# Reading mutations in a nanobody designed against PemK

The target is the growth inhibitor PemK from Methanolobus halotolerans.

Target sequence: MMRHGNTWKKSGSRKNMIAKWEVAVVDYPFTDGSGKKLRPTLVLTDPIQNDVILCQVTTKKPQDNYAVTLTSADMEYGPIKYPSWIRINKIFTLETKFIEFSIGKINQSKQHEVSSVLAKLFKNT

Starting nanobody, numbered sequentially rather than by an antibody scheme: QVQLQESGGGLVQAGGSLRLSCAASGNTVKDNINGWYRQAPGKEREFVAAILTDGSTRYADSVKGRFTISRDNAKNTVYLQMNSLKPEDTAVYYCASIWHSYWGQGTQVTVSS

Modelled complex:
Amino acid sequence: MMRHGNTWKKSGSRKNMIAKWEVAVVDYPFTDGSGKKLRPTLVLTDPIQNDVILCQVTTKKPQDNYAVTLTSADMEYGPIKYPSWIRINKIFTLETKFIEFSIGKINQSKQHEVSSVLAKLFKNT
Amino acid sequence: QVQLQESGGGLVQAGGSLRLSCAASGNTVKDNINGWYRQAPGKEREFVAAILTDGSTRYADSVKGRFTISRDNAKNTVYLQMNSLKPEDTAVYYCASIWHSYWGQGTQVTVSS
Repeated sequence: MMRHGNTWKKSGSRKNMIAKWEVAVVDYPFTDGSGKKLRPTLVLTDPIQNDVILCQVTTKKPQDNYAVTLTSADMEYGPIKYPSWIRINKIFTLETKFIEFSIGKINQSKQHEVSSVLAKLFKNT
Repeated sequence: QVQLQESGGGLVQAGGSLRLSCAASGNTVKDNINGWYRQAPGKEREFVAAILTDGSTRYADSVKGRFTISRDNAKNTVYLQMNSLKPEDTAVYYCASIWHSYWGQGTQVTVSS
């Protein structure tokens, strides 16, 4: 049987599709063929057919100028315990079936900050 | 060093129940996103359940309503209560600390008809 795209419910029995600005856990096969690795990510687009564009989230402070912080205060809903960084320059495309579940969604203030850094990335590089 | 040790697997008849445990050391389950994954022979490892730091939970559609993830912060342990077990639940079950990608060694669950 072919696998359908991953769906999950926030509460009760409603089904949800992944949406822009959600913080999601993905199980992504890296190109070296070594297998999947669990990774927190920020979803940057709604699905375009079966694909989303994401960027990495990490707990280690990056050395570049394209990371923004992510803390519990930045979440509209969903818990983030450890201070983390959204790595705006670590962008990739993923089929929605590789998204395991959503943790939550970043708030409007952080959405604007991410959008600003995205614009800076593509303007200056 | 983070270590995750699963226990509670075994052989059970269809319709039965098992409770898996994941004892953590080197980190605190309360402060982490913890989960369970499983891998059946010849299949890729798949998500089963997660418990987030605020206690909210996430489930794969295939186990929703039958499995319950929980934790005991005093024992630094994560649990998976598996009810109404089916043969298709047969797999090695892995505990994970998801945000940091630490894995346990796995425990075998076999559900016979």

All structures and binding outcomes here are computed predictions, not laboratory measurements.

## Candidate 1

Q: In the binder's CDR2, Ala50 rests on target Phe101 and Thr53 on target Lys81. What is the verdict on mutating alanine 50 to isoleucine and threonine 53 to tyrosine?

A: Detrimental to predicted binding, so the starting design remains the parent sequence. Both new residues keep the old partners, but the pose shifts and binder Phe47 leaves target Glu100 and Phe101. Added bulk may unseat the binder, though this pair cannot show which mutation is responsible.

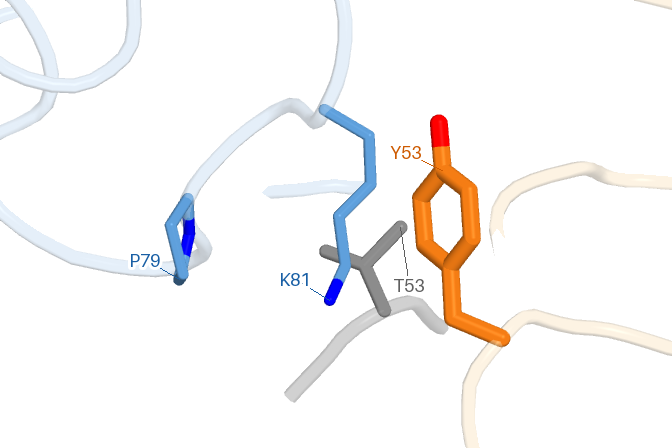
Threonine 53 to tyrosine beside target Pro79 and Lys81, with the old side chain gray, the new one orange and target residues blue. Each close-up shows one of several predicted models, with close polar atoms joined by dashes; a bond that most other predictions lack is treated as absent in the text.

## Candidate 2

Q: Ser101, in the binder's CDR3, only grazes target Lys37 and Leu38. Does serine 101 to isoleucine improve binding?

A: No, the prediction is a regression. Ile101 lies against target Lys36 and Arg39, while binder Asn32 loses its hydrogen bond to target Tyr82. A greasy side chain is probably a poor match for this basic stretch.

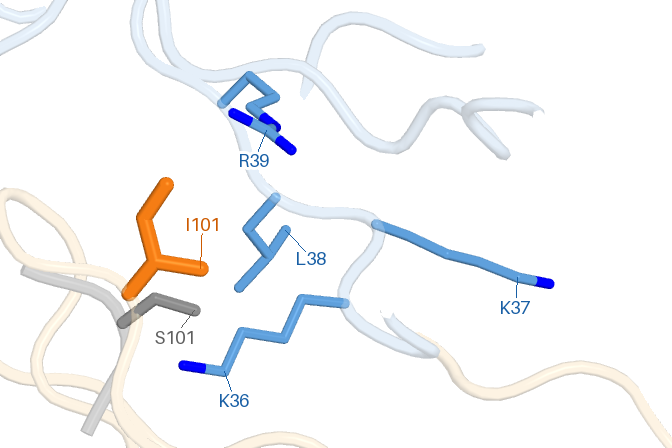
Serine 101 to isoleucine, with target Lys36 through Arg39.

## Candidate 3

Q: Binder Asp31, in CDR1, forms a salt bridge with target Lys81, and Leu52 in CDR2 touches target Pro79 and Ile103. Is binding worse after mutating aspartate 31 to glutamate and leucine 52 to arginine?

A: Yes, it is predicted to be far worse. The binder cannot be placed reliably, so there are no new contacts to interpret. Arginine's charge may suit the nonpolar patch poorly, but the two effects cannot be separated.

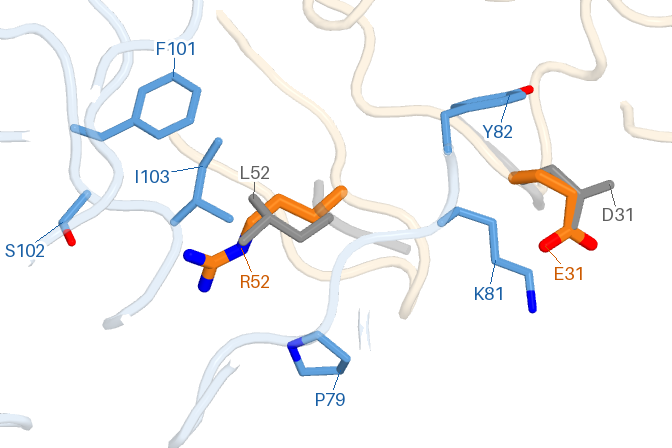
Leucine 52 to arginine and aspartate 31 to glutamate, with target Pro79, Lys81, Tyr82 and Phe101 through Ile103.

## Candidate 4

Q: Binder Ser101 makes only slight contact with target Lys37 and Leu38. Would serine 101 to aspartate strengthen the grip?

A: No, modelled binding stays roughly where it was, and the mutation is not kept. Asp101 meets target Lys37 and hydrogen bonds to the Leu38 backbone, while binder Arg45 bonds to the backbone of target Lys36. A polar group seems to fit better than isoleucine, although added hydrogen bonds do not guarantee a gain.

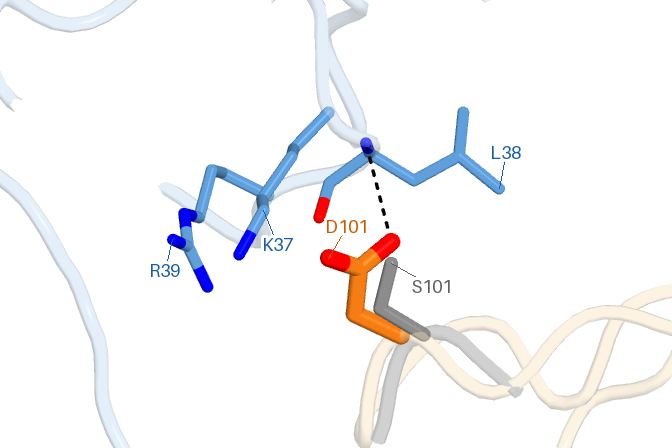
Serine 101 to aspartate, with target Lys37, Leu38 and Arg39.

## Candidate 5

Q: Binder Leu52 touches target Pro79 and Ile103, and His100 in CDR3 touches target Thr59 and Tyr82. What happens on mutating leucine 52 to glutamine and histidine 100 to tyrosine?

A: Predicted binding decreases. Tyr100 keeps histidine's partners, but Gln52 merely brushes the target, and binder Arg58 loses its hydrogen bond to the backbone of target Ser102. Weaker hydrophobic packing at position 52 is a plausible cause, though neither mutation is tested alone.

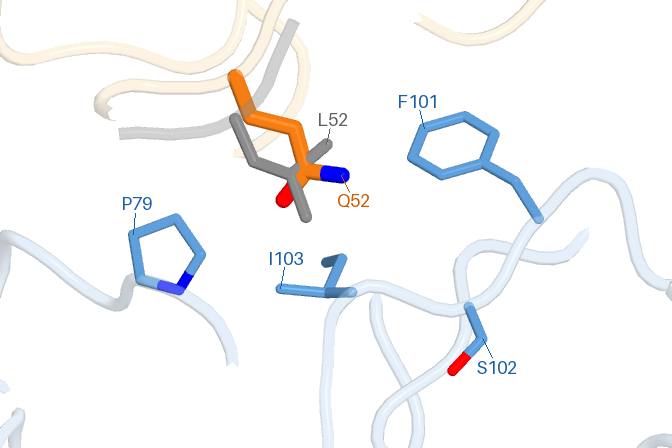
Leucine 52 to glutamine, with target Pro79 and Phe101 through Ile103.

## Candidate 6

Q: Binder Asp31 pairs its negative charge with target Lys81. What is the verdict on aspartate 31 to leucine?

A: Neutral in the prediction, so the parent sequence stays. Leu31 hardly reaches target Lys81, which binder Asn32 now contacts while giving up its bond to target Tyr82. Binder Leu52 also loses its packing. The salt bridge appears dispensable in this setting.

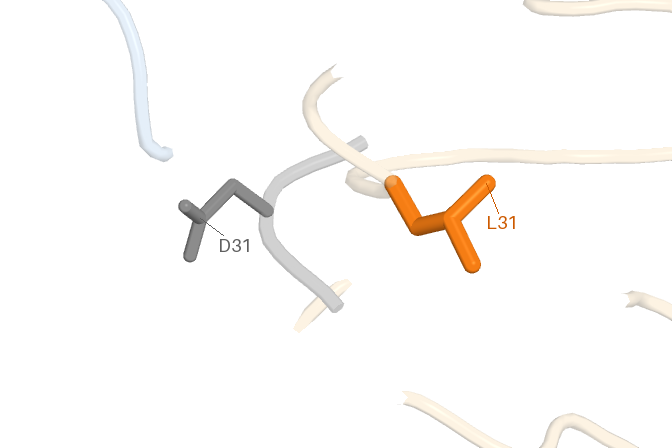
Aspartate 31 to leucine, with the old binder laid onto the new pose and no target residue near enough to draw.

## Candidate 7

Q: Binder Ala50 presents just a methyl group to target Phe101. Is alanine 50 to isoleucine an improvement on its own?

A: No, computed binding regresses. Ile50 still touches target Phe101, but binder Phe47 parts from target Glu100, and binder Leu52 from target Pro79 and Ile103. The larger side chain probably props its neighbours away from the surface, which could also account for candidate 1.

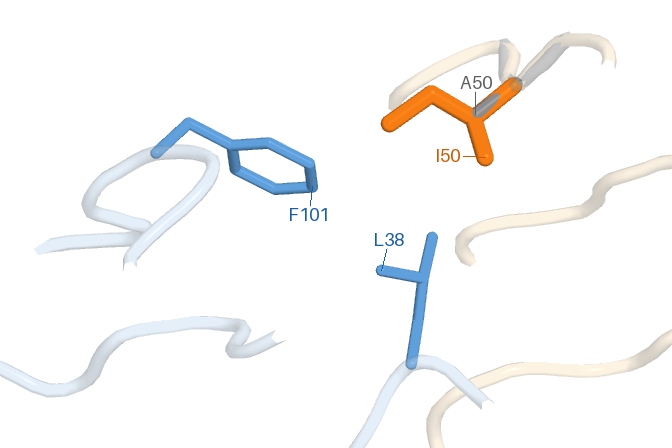
Alanine 50 to isoleucine, with target Leu38 and Phe101 and the old binder laid onto the new pose.

## Candidate 8

Q: Asp54, in the binder's CDR2, lies against target Pro79. Does the aspartate 54 to asparagine candidate bind worse than the parent sequence?

A: Yes, it is predicted to be worse. Asn54 keeps the proline contact, and binder Ile33 gains one with target Phe101. The mutation removes a charge with little change in shape, and the contacts do not explain the decline.

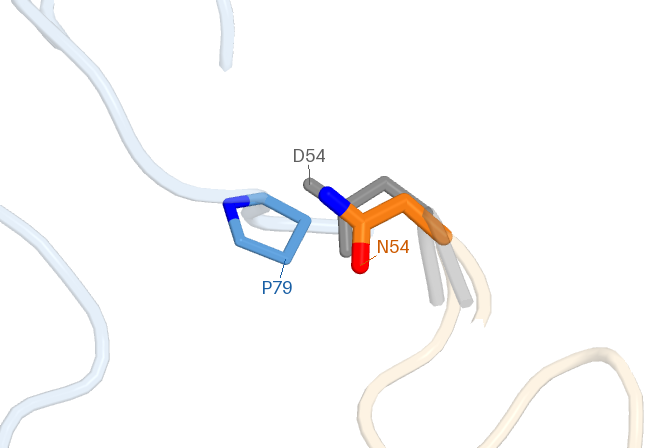
Aspartate 54 to asparagine, with target Pro79.

## Candidate 9

Q: Binder Thr53 touches target Lys81, and binder Ser101 skims target Lys37 and Leu38. Would threonine 53 to tryptophan with serine 101 to asparagine strengthen the grip?

A: Yes, predicted binding strengthens, and this candidate becomes the parent sequence. Trp53 spreads over target Pro79, Ile80, Lys81 and Tyr82, while Asn101 settles against target Lys37. Binder Asp31 gains a backbone hydrogen bond to target Tyr82 as binder Asn32 lets go of that residue. The broad indole ring plausibly helps by covering the target loop, but the credit belongs to the pair.

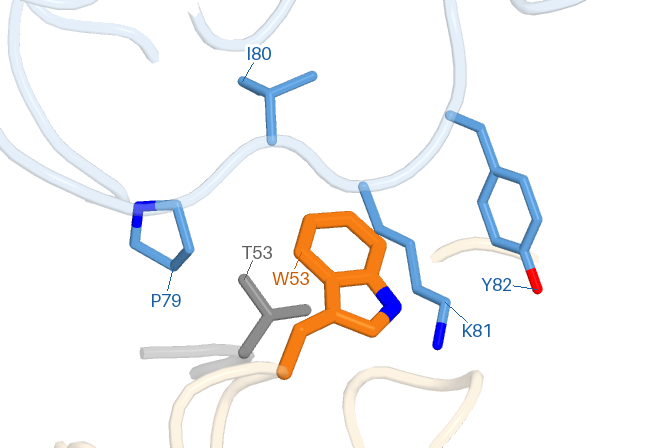
Threonine 53 to tryptophan, with target Pro79 through Tyr82.

## Candidate 10

Q: Binder Asp54 touches target Pro79, and Ile98 in CDR3 sits among target Val25, Leu38 and Phe101. Suppose aspartate 54 to threonine and isoleucine 98 to tyrosine are introduced. What happens to binding?

A: It is expected to decrease. Both residues keep their partners, but binder Leu52 leaves target Pro79, and binder Arg58 loses a hydrogen bond to the backbone of target Ile103. Tyrosine may crowd the hydrophobic patch, though candidate 8 shows that a mutation at position 54 can be costly by itself.

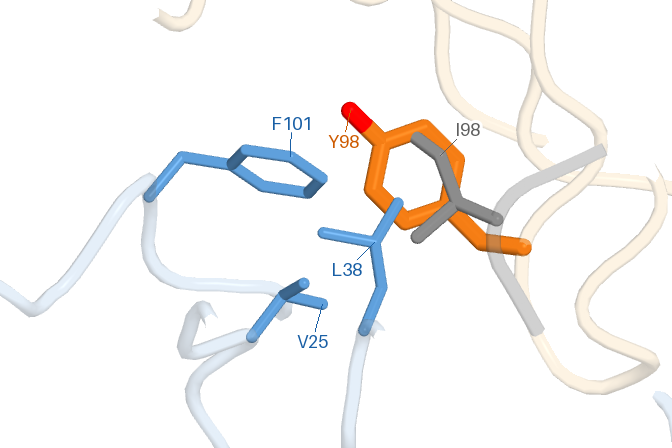
Isoleucine 98 to tyrosine, with target Val25, Leu38 and Phe101.

## Candidate 11

Q: Binder Asp31 engages target Lys81 and Tyr82. Arg58 in CDR2 leans on target Phe101 and hydrogen bonds to the target backbone at Ser102 and Ile103. What is the verdict on aspartate 31 to valine with arginine 58 to tryptophan?

A: Strongly detrimental to modelled binding. The pose shifts, Val31 only grazes target Tyr82, and Trp58 contacts target Trp8, Lys10, Phe101 and Ser102 without arginine's backbone bonds. Since position 31 tolerates leucine in candidate 6, losing those bonds is the likelier cause, though it is unproven.

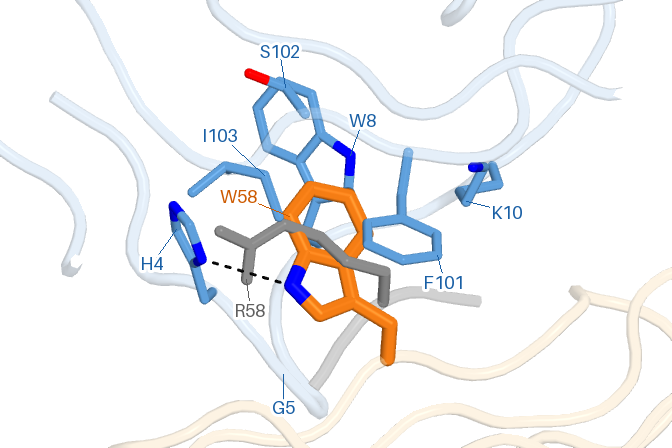
Arginine 58 to tryptophan, with target residues including Trp8, Lys10 and Phe101 through Ile103.

## Candidate 12

Q: Trp99, in the binder's CDR3, lies against target Pro40, Thr59 and Ile103. Does tryptophan 99 to leucine improve binding?

A: Yes, the predicted improvement is large, and Leu99 joins the parent sequence. It touches target Val25 in a shifted pose. Binder framework residue Tyr37 now contacts target Lys36 and Glu100, hydrogen bonding to the latter, while binder Glu44 loses its salt bridge to that lysine. The smaller side chain probably lets the whole binder seat more favorably.

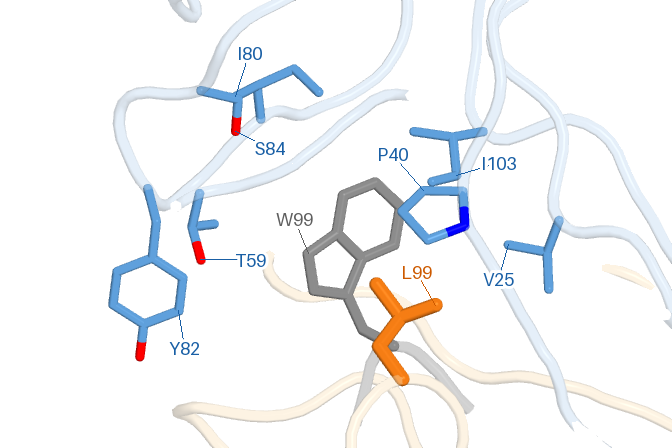
Tryptophan 99 to leucine, with target residues including Val25, Pro40, Thr59 and Ile103.

## Candidate 13

Q: Binder Ala50 still faces target Phe101. Is binding worse with alanine 50 to tyrosine?

A: Yes, far worse in the prediction. Tyr50 reaches target Leu38, Glu100 and Phe101, but the binder adopts a different pose. Together with the isoleucine result, this suggests that the favored pose has room for only a small side chain here.

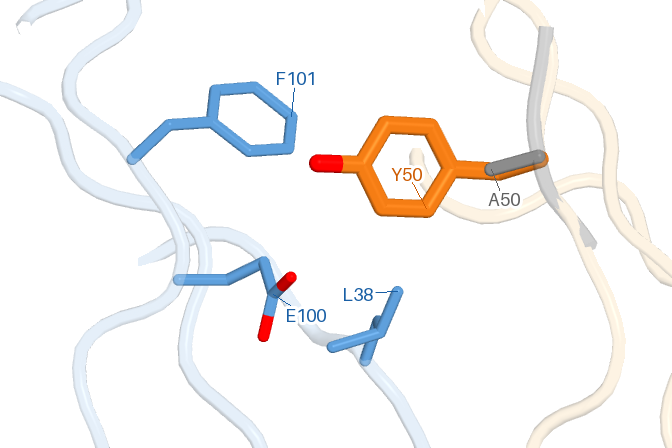
Alanine 50 to tyrosine, with target Leu38, Glu100 and Phe101 and the old binder laid onto the new pose.

## Candidate 14

Q: Binder Lys30, in CDR1, sits near the like charge of target Lys81, and binder Leu99 touches target Val25. Would lysine 30 to tryptophan with leucine 99 to phenylalanine strengthen the grip?

A: No, the modelled grip weakens. Trp30 finds no lasting partner, and Phe99 contacts target Pro40 and Ile103, as Trp99 does in the earlier parent sequence. The pose shifts, and binder Tyr37 loses target Glu100. An aromatic ring at position 99 may undo the seating that leucine allows, although Trp30 could contribute.

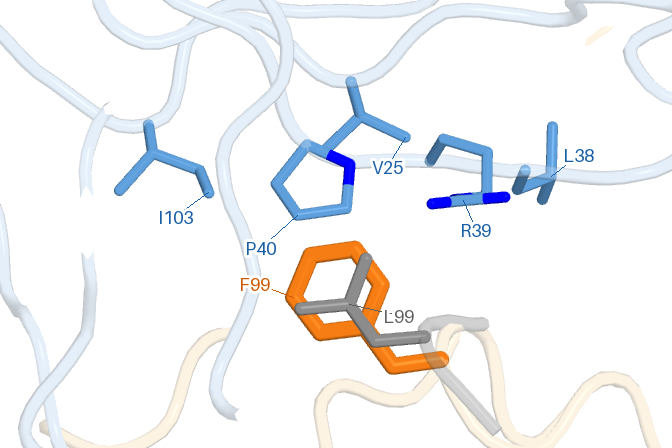
Leucine 99 to phenylalanine, with target Val25, Leu38 through Pro40, and Ile103.

## Candidate 15

Q: Binder Asp54 touches target Pro79, while binder Asn101 touches target Lys37 and hydrogen bonds to the Leu38 backbone. What happens with aspartate 54 to serine and asparagine 101 to leucine?

A: Computed binding decreases. Leu101 rests on target Lys37 and Leu38, but its side chain cannot hydrogen bond. The pose shifts, Ser54 scarcely reaches target Pro79, and binder Leu52 and Trp53 both leave that proline. Either mutation could be responsible, and the leucine echoes candidate 2.

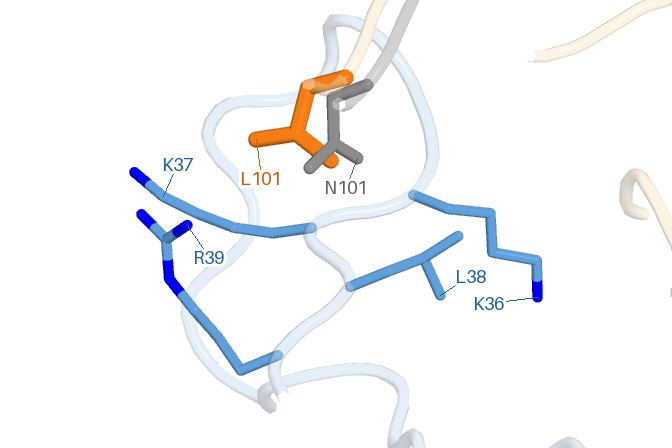
Asparagine 101 to leucine, with target Lys36 through Arg39.

## Candidate 16

Q: Binder Asp54 has target Pro79 as its packing partner. What is the verdict on aspartate 54 to tyrosine?

A: Neutral for predicted binding, so aspartate stays. Tyr54 covers target Pro79 and Lys81. In a shifted pose, binder Leu52 and Trp53 trade the proline for target Phe101 and Ile103, respectively. Gains and losses may cancel, and a negative charge at position 54 appears not to be essential.

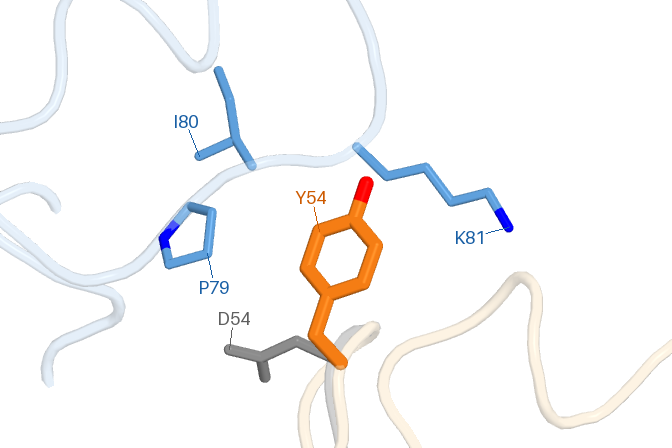
Aspartate 54 to tyrosine, with target Pro79, Ile80 and Lys81.

## What PemK wants from a binder

The best design is candidate 12, predicted to bind far better than the start, with a confidently modelled interface. It carries threonine 53 to tryptophan, tryptophan 99 to leucine and serine 101 to asparagine.

Final sequence: QVQLQESGGGLVQAGGSLRLSCAASGNTVKDNINGWYRQAPGKEREFVAAILWDGSTRYADSVKGRFTISRDNAKNTVYLQMNSLKPEDTAVYYCASILHNYWGQGTQVTVSS

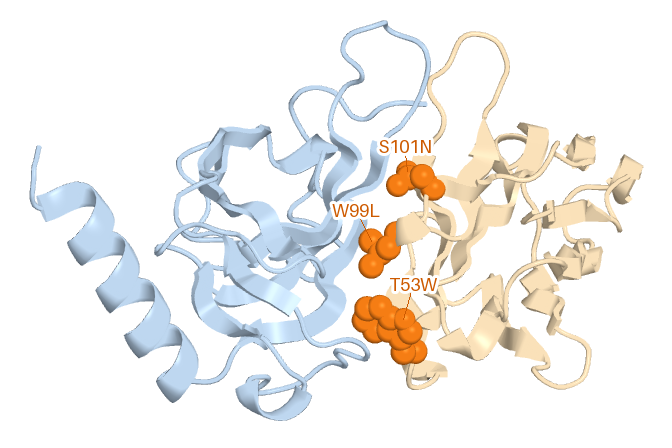
The whole final complex, with the target pale blue, the binder pale orange and side chains that differ from the start as orange spheres.

The predictions favor close hydrophobic coverage of the target's strand residues Val25, Leu38, Phe101 and Ile103, supplied by binder Ile33, Phe47, Ala50, Leu52, Ile98, Leu99 and Trp103. Fit seems to matter more than size: position 50 does best small, and leucine in place of tryptophan at 99 is the only gain traced to a single mutation.

Around this core, the favored design has hydrogen bonds from binder Tyr37 to target Glu100, and from binder Arg58 and Asn101 to the target backbone. Binder Trp53 covers the target loop from Pro79 to Tyr82, though its benefit is seen only together with Asn101. Beside that loop, binder position 31 tolerates leucine, and position 54 accepts aspartate or tyrosine.

On the binder, the predictions argue against bulk at 50, tryptophan at 99, isoleucine at 101 and asparagine at 54. Paired mutations also caution, less firmly, against polar or charged residues at 52, aromatic rings at 58, 98 or 99, and leucine at 101.